User: A single tryptophan sits among the glutamates, histidines and nonpolar side chains of a mostly helical site on the hemerythrin-like domain-containing protein from Magnetococcus. Here are that target and an 88-residue minibinder.

Target: MNLTMVELGVPFMDAQHQAFVDRLTELADKPEAELLAAFPTLVSELESHFAQEEELMASCGFGAIGEHTGEHKRLLSECAMLSRFAKRGGAPAIIRFMQSELPRWFHTHLETMDAALAVHAQR

Starting binder: MSEREELLEFLREVGKTRRRVLKFLSSSGGSSREARRILRIIRYVVAVVKEAPGDGGVDESETIRVLRRIMKQIPRRLSELEESERRD

The predicted pose of the binder on its target:
């Protein structure tokens, strides 16, 4: 999995973005059982990261906080749904999400919403 | 070109891109999750523009530059979706 890491100039964002990319890259070579086992931890990492970005948005008066937070909530809602259906044949959906949808979502989110937030935060 | 003229030109391009995404959604029955996410990104760009301080300094120019970069990615992403639809 080749994710483009973009440094945005906000230290906690850059550090946490890099850590998440490293995590996804490590998981790309793992058996499906390990991916499934890692999924709850990955969701917890996202929750923590999103909470810190949301604190930043509030602290710097970022005007598009509703739209940005909404995107975070939509992703976490999908994670919650996948978690609920894991035992009912949902494992393939979780694997597909971790291997394709989540890396794509993350890359897009970094390059769009996080990039705009970072510029605002550094003004 | 003045800062206001540049902003109006940018918003015109945003509108053009939004219409293309809406056209794709119409042809796909409105069900494409990725295309709907692209619309949310466009709404986000508009929200950032509306919340930008008035005639600002370098920070205002950097914001518009980032927003232009965001908008430039969308045609490529949309083309990827169109390609995927044809391979069904």
């Amino acid at each position: 999995m080749n994710l483009t890491m973009v440094e945005l100039g906000v230290p906690f964002m850059d550090a946490q973005h890099q850590a998440f990319v490293d995590r996804l890259t490590e998981l790309a070579d793992k058996p499906e059982a390990e991916l499934l086992a890692a999924f709850p931890t990955l969701v917890s990492e996202l929750e923590s990261h999103f909470a810190q970005e949301e604190e930043l948005m509030a602290s710097c008066g970022f005007g598009a906080i509703g739209e940005h937070t909404g995107e975070h909530k939509r992703l976490l809602s999908e994670c919650a749904m996948l978690s609920r259906f894991a035992k009912r044949g949902g494992a393939p959906a979780i694997i597909r999400f971790m291997q394709s949808e989540l890396p794509r979502w993350f890359h897009t989110h970094l390059e769009t919403m996080d990039a705009a937030l970072a510029v605002h935060a550094q003004r | 070109m003045s800062e206001r003229e540049e902003l109006l030109e940018f918003l015109r391009e945003v509108g053009k891109t939004r219409r293309r995404v809406l056209k794709f959604l119409s042809s796909s029955g409105g069900s494409s999750r990725e295309a709907r996410r692209i619309l949310r990104i466009i709404r986000y760009v508009v929200a950032v523009v509306k919340e930008a301080p008035g005639d600002g300094g370098v920070d205002e120019s950097e914001t518009i530059r980032v927003l232009r970069r965001i908008m430039k990615q969308i045609p490529r992403r949309l083309s990827e979706l169109e390609e995927s639809e044809r391979r069904d």

How do they meet?

Expert: The binder lays its second and third helices against the site. All structures and changes in binding here are computed, and none is measured. Each mutant is built on the running best, initially the starting binder, and compared with it. Swaps are always in the binder.

User: R40, in helix 2, forms a salt bridge with target E71 and lies against target R74, a like charge. What does R40G do?

Expert: It ranks far worse, with no reliable docking. Glycine gives up the bridge and may also loosen the helix.

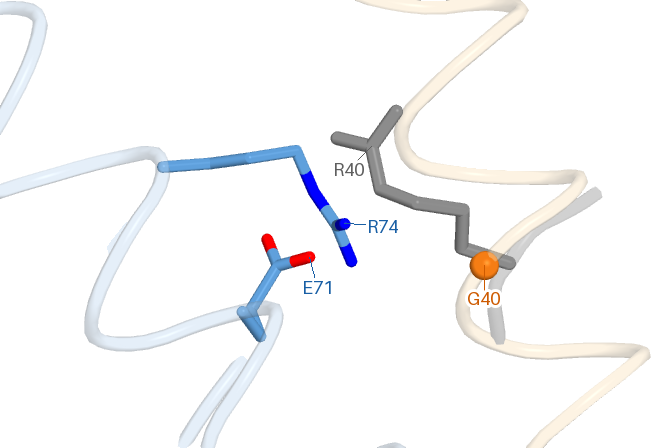
R40G beside target E71 and R74, with the old side chain gray, the new one orange and target residues blue. Each close-up shows one of several predicted models, with close polar atoms joined by dashes; some don't hold up in repeat predictions, and the text doesn't count them.

User: R33, on the same helix, pairs with target E78. What about R33W?

Expert: Predicted binding is reduced. Tryptophan only grazes target E101, and a new bridge from binder R37 to target E71 apparently cannot replace the lost pair.

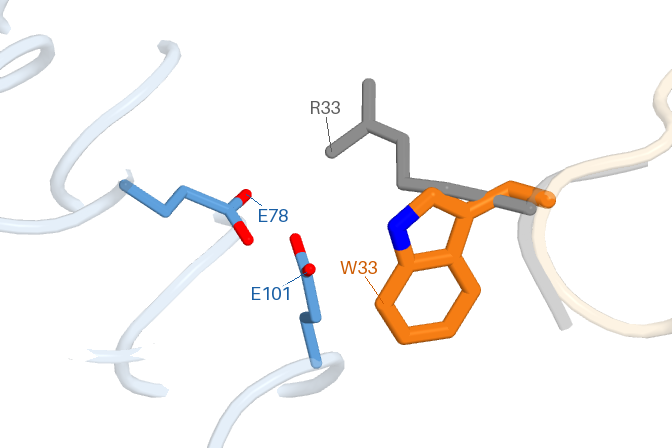
R33W with target E78 and E101.

User: I41, also in helix 2, rests on target T112. And I41A?

Expert: This mutant ranks far worse and has no dependable pose. Alanine probably leaves a gap in the nonpolar packing.

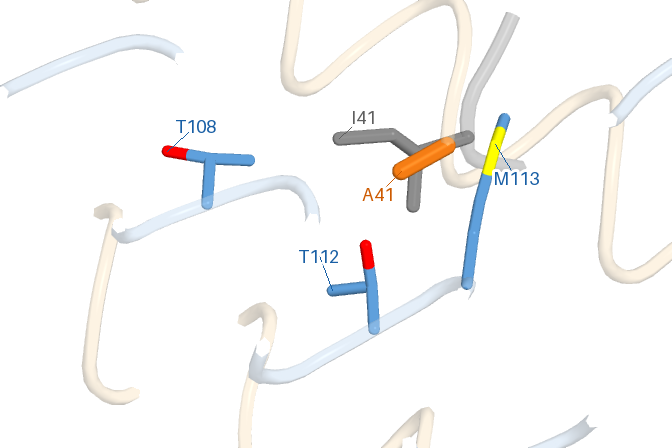
I41A with target T108, T112 and M113.

User: In helix 3, L67 just brushes target A116. How does L67Y fare?

Expert: It ranks worse. Tyrosine settles against A116, but binder A47, D59 and V66 lose contacts, so the ring may push the surfaces apart.

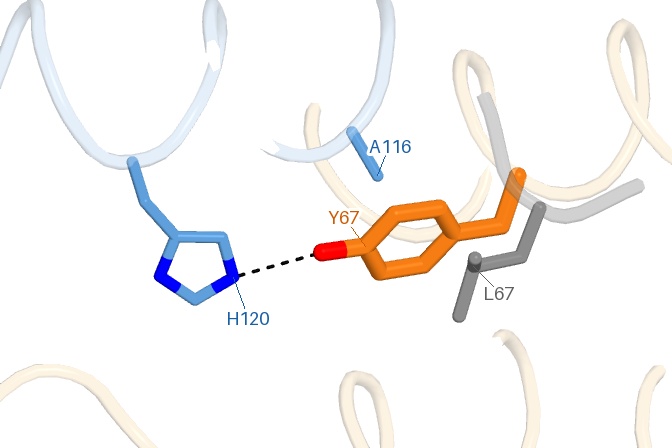
L67Y with target A116 and H120.

User: Back at I41, against target T112, what about I41T?

Expert: Predicted binding is reduced. Threonine holds no lasting contact, and binder R77 loses its hydrogen bond to target T108. It is probably too short and polar here.

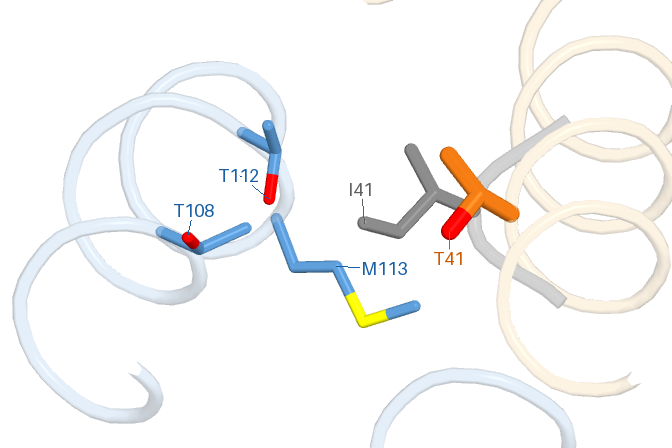
I41T with target T108, T112 and M113.

User: What if R40, between target E71 and R74, gets the swap R40Q?

Expert: The mutant ranks far worse, and its placement is uncertain. Glutamine suits a helix but is neutral, which points to arginine's charge or reach as what matters.

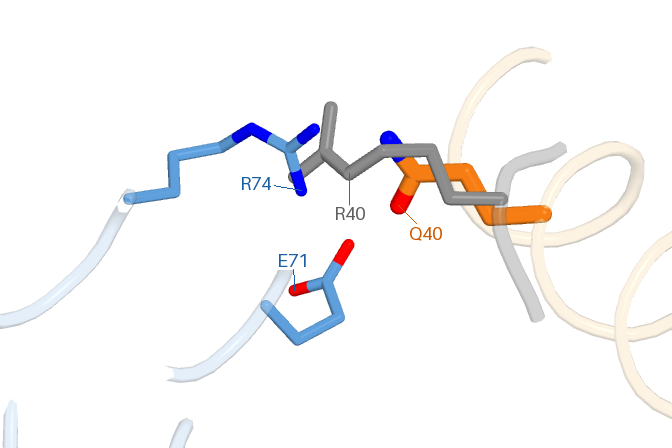
R40Q with target E71 and R74.

User: V45, in helix 2, has no stable contact with the target. What does V45F do?

Expert: Predicted binding is greatly improved, making this the running best. The ring reaches target T112 and A116, likely filling nonpolar space that valine leaves empty. Binder I41 also gains target M113, while binder V58 and E60 replace D59 against target R123.

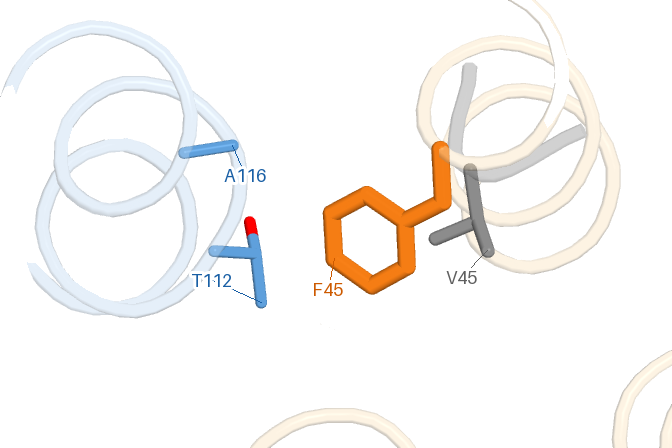
V45F with target T112 and A116.

User: With F45 kept, take R40Q plus E51N. R40 still bridges to target E71, and E51, in helix 2, touches target G63.

Expert: The pair ranks worse. Q40 hardly reaches E71 or R74, while N51 hydrogen-bonds to the G63 backbone. The missing bridge is the likelier cause, given R40Q alone.

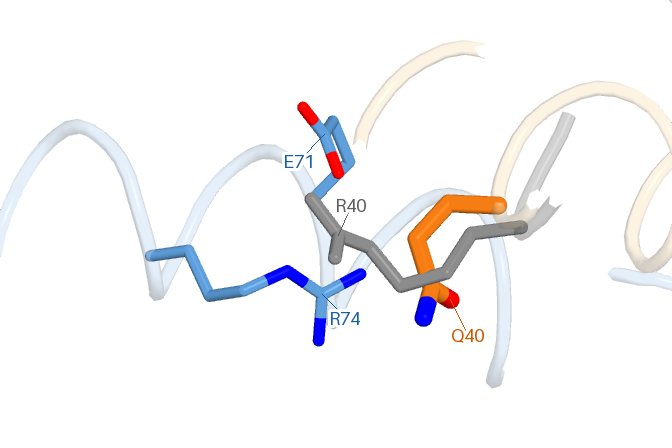
R40Q with target E71 and R74.

User: Y44, in helix 2, nestles among target F62, A64, E67, H68, M113 and A116, hydrogen-bonding to H68 and the M113 backbone. What about Y44T?

Expert: Predicted binding is reduced. Threonine keeps only A64 and M113 and makes neither hydrogen bond. Binder R37 and R43 gain salt bridges, but these seem a poor substitute for the ring.

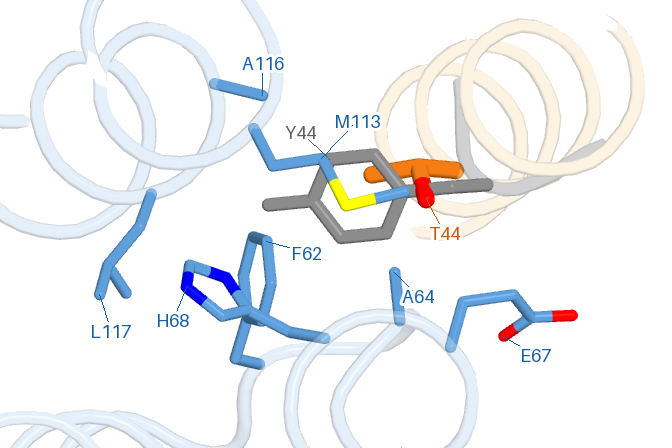
Y44T with target residues including F62, H68 and M113.

User: A47, in helix 2, sits on target A64, and loop residue E60 pairs with target R123. What do A47R and E60Q do together?

Expert: They rank worse. R47 gains a salt bridge to target E67, but Q60 lets go of R123 and binder F45 slips off target A116. Either crowding or the lost charge could be responsible.

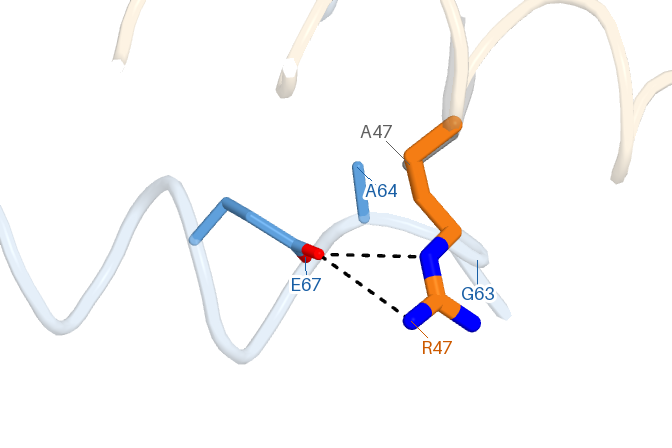
A47R with target G63, A64 and E67.

User: Now Y44M with E62Y. Y44 has its broad contacts around target H68, while binder E62, in helix 3, skims target V119.

Expert: Predicted binding is sharply reduced. Methionine keeps some packing but loses F62, H68 and both hydrogen bonds. Binder Y62 finds no regular partner, and F45 leaves target A116. Losing Y44 probably hurts, though E62Y may contribute.

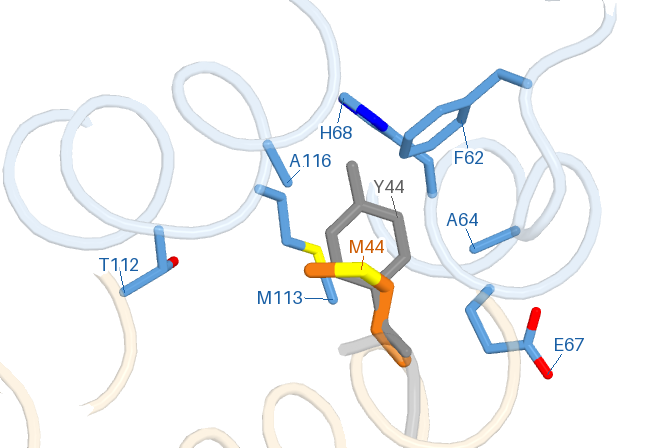
Y44M with target residues including F62, H68 and M113.

User: F45 lies across target T112 and A116. How about F45Q?

Expert: That ranks far worse. Glutamine hydrogen-bonds to the T112 backbone but gives up the ring's packing, suggesting that this patch prefers nonpolar bulk.

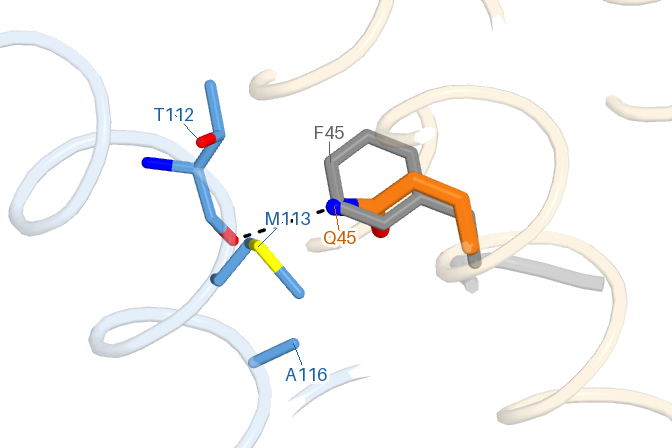
F45Q with target T112, M113 and A116.

User: V48, in helix 2, touches target F62, and Q73, in helix 3, has no persistent contact. What of V48T with Q73I?

Expert: This mutant ranks better and becomes the running best. T48 keeps F62 and adds target H120, including a hydrogen bond through the binder's backbone. I73 lies against target E111 and T112, and binder I70 gains target A115. These gains seem to outweigh lost packing, such as binder I41 on T112, but neither swap can be credited separately.

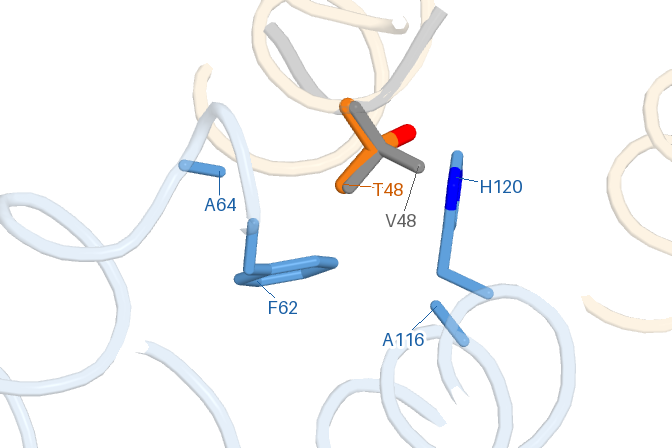
V48T with target F62, A64, A116 and H120.

User: L8 in helix 1 and R69 in helix 3 make no sustained target contact. What happens with L8E and R69K?

Expert: Predicted binding is essentially unchanged, so the running best stays. Neither new side chain engages the target, which probably explains it.

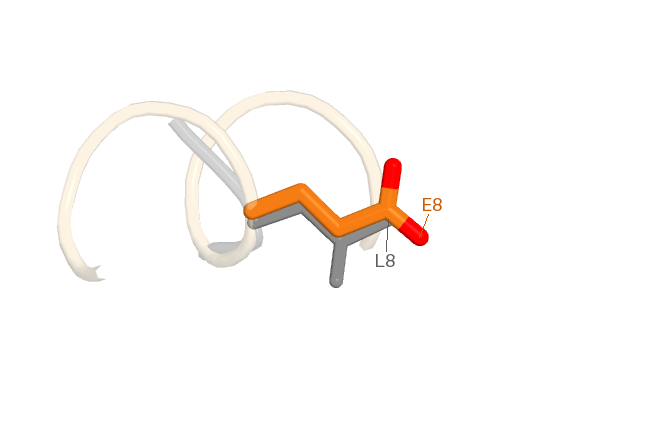
L8E, with no target residue near enough to draw.

User: A47 rests on target A64, and E51 on target G63. What about A47P with E51A?

Expert: Together they rank far worse. The binder shifts, both positions lose contact, and T48 loses target F62 and its hydrogen bond to H120. Proline may distort helix 2, although its effect isn't isolated.

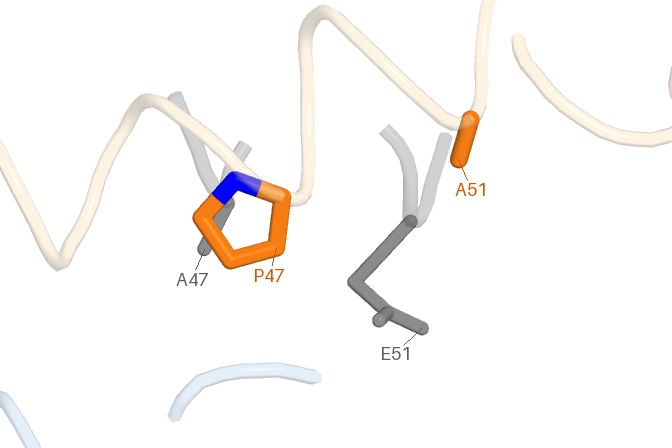
A47P and E51A, with the old binder laid onto the new pose and no target residue near enough to draw.

User: R37, in helix 2, lies on target W105 and T108 and hydrogen-bonds to the W105 backbone. And R37H?

Expert: Predicted binding is reduced. Histidine keeps the packing but hydrogen-bonds to target E71 instead, and binder T48 loses target H120. Arginine's reach may help seat the helix.

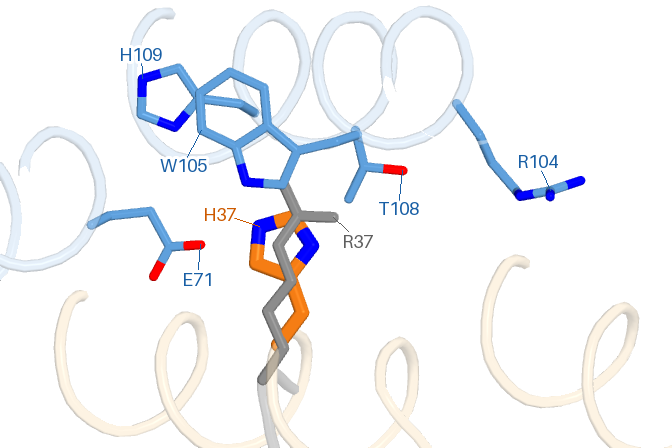
R37H with target residues including E71, W105 and T108.

User: I41 now leans on target M113. What does I41V do?

Expert: It ranks far worse. Valine touches both T112 and M113, so local contacts don't explain the drop. Binder R37 loses its bond to the target W105 backbone and T48 leaves target H120, perhaps because the helix sits differently.

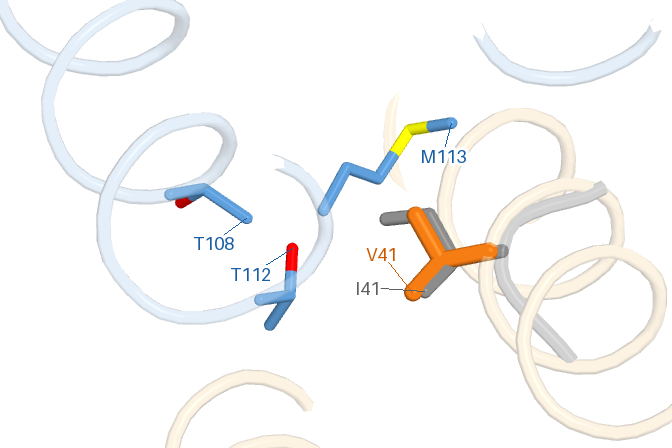
I41V with target T108, T112 and M113.

User: Consider R37V with E51S, where R37 holds target W105 and T108, and E51 touches target G63.

Expert: The combination ranks worse. S51 keeps G63, but V37 abandons W105 and T108 and merely brushes target E71. Binder T48 again loses H120. The shortened side chain at 37 is a plausible cause, though the swaps aren't separated.

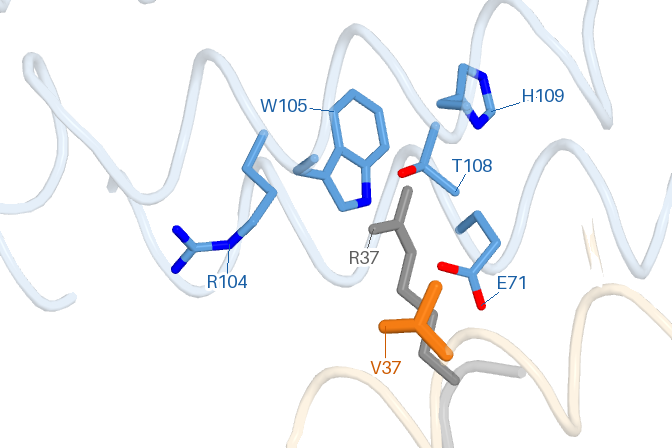
R37V with target residues including E71, W105 and T108.

User: Which design is best overall?

Expert: The one carrying V45F, V48T and Q73I. It ranks far better than the start, with a confidently predicted interface.

Final binder: MSEREELLEFLREVGKTRRRVLKFLSSSGGSSREARRILRIIRYFVATVKEAPGDGGVDESETIRVLRRIMKIIPRRLSELEESERRD

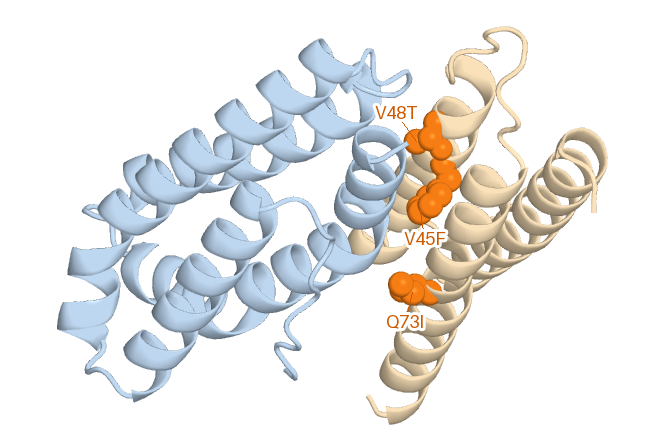
The final complex, with the target pale blue, the binder pale orange and the changed side chains as orange spheres.

User: What does this target want from a binder?

Expert: The predictions favor a core of large side chains on helix 2: isoleucine at 41 against target M113, tyrosine at 44 hydrogen-bonding to target H68 and the M113 backbone, and phenylalanine at 45 over target T112 and A116.

Around that core they favor arginines at 33 for target E78, at 37 for target W105 and T108, and at 40 for target E71. T48 and I73 are favored as a pair, extending the interface to target H120 and E111.

They disfavor shrinking the core, putting glutamine at 45, replacing those arginines or adding a tyrosine at 67. Arginine and proline at 47 also look unpromising, though both appear only alongside other swaps. In these models, a new hydrogen bond or salt bridge seldom makes up for lost packing.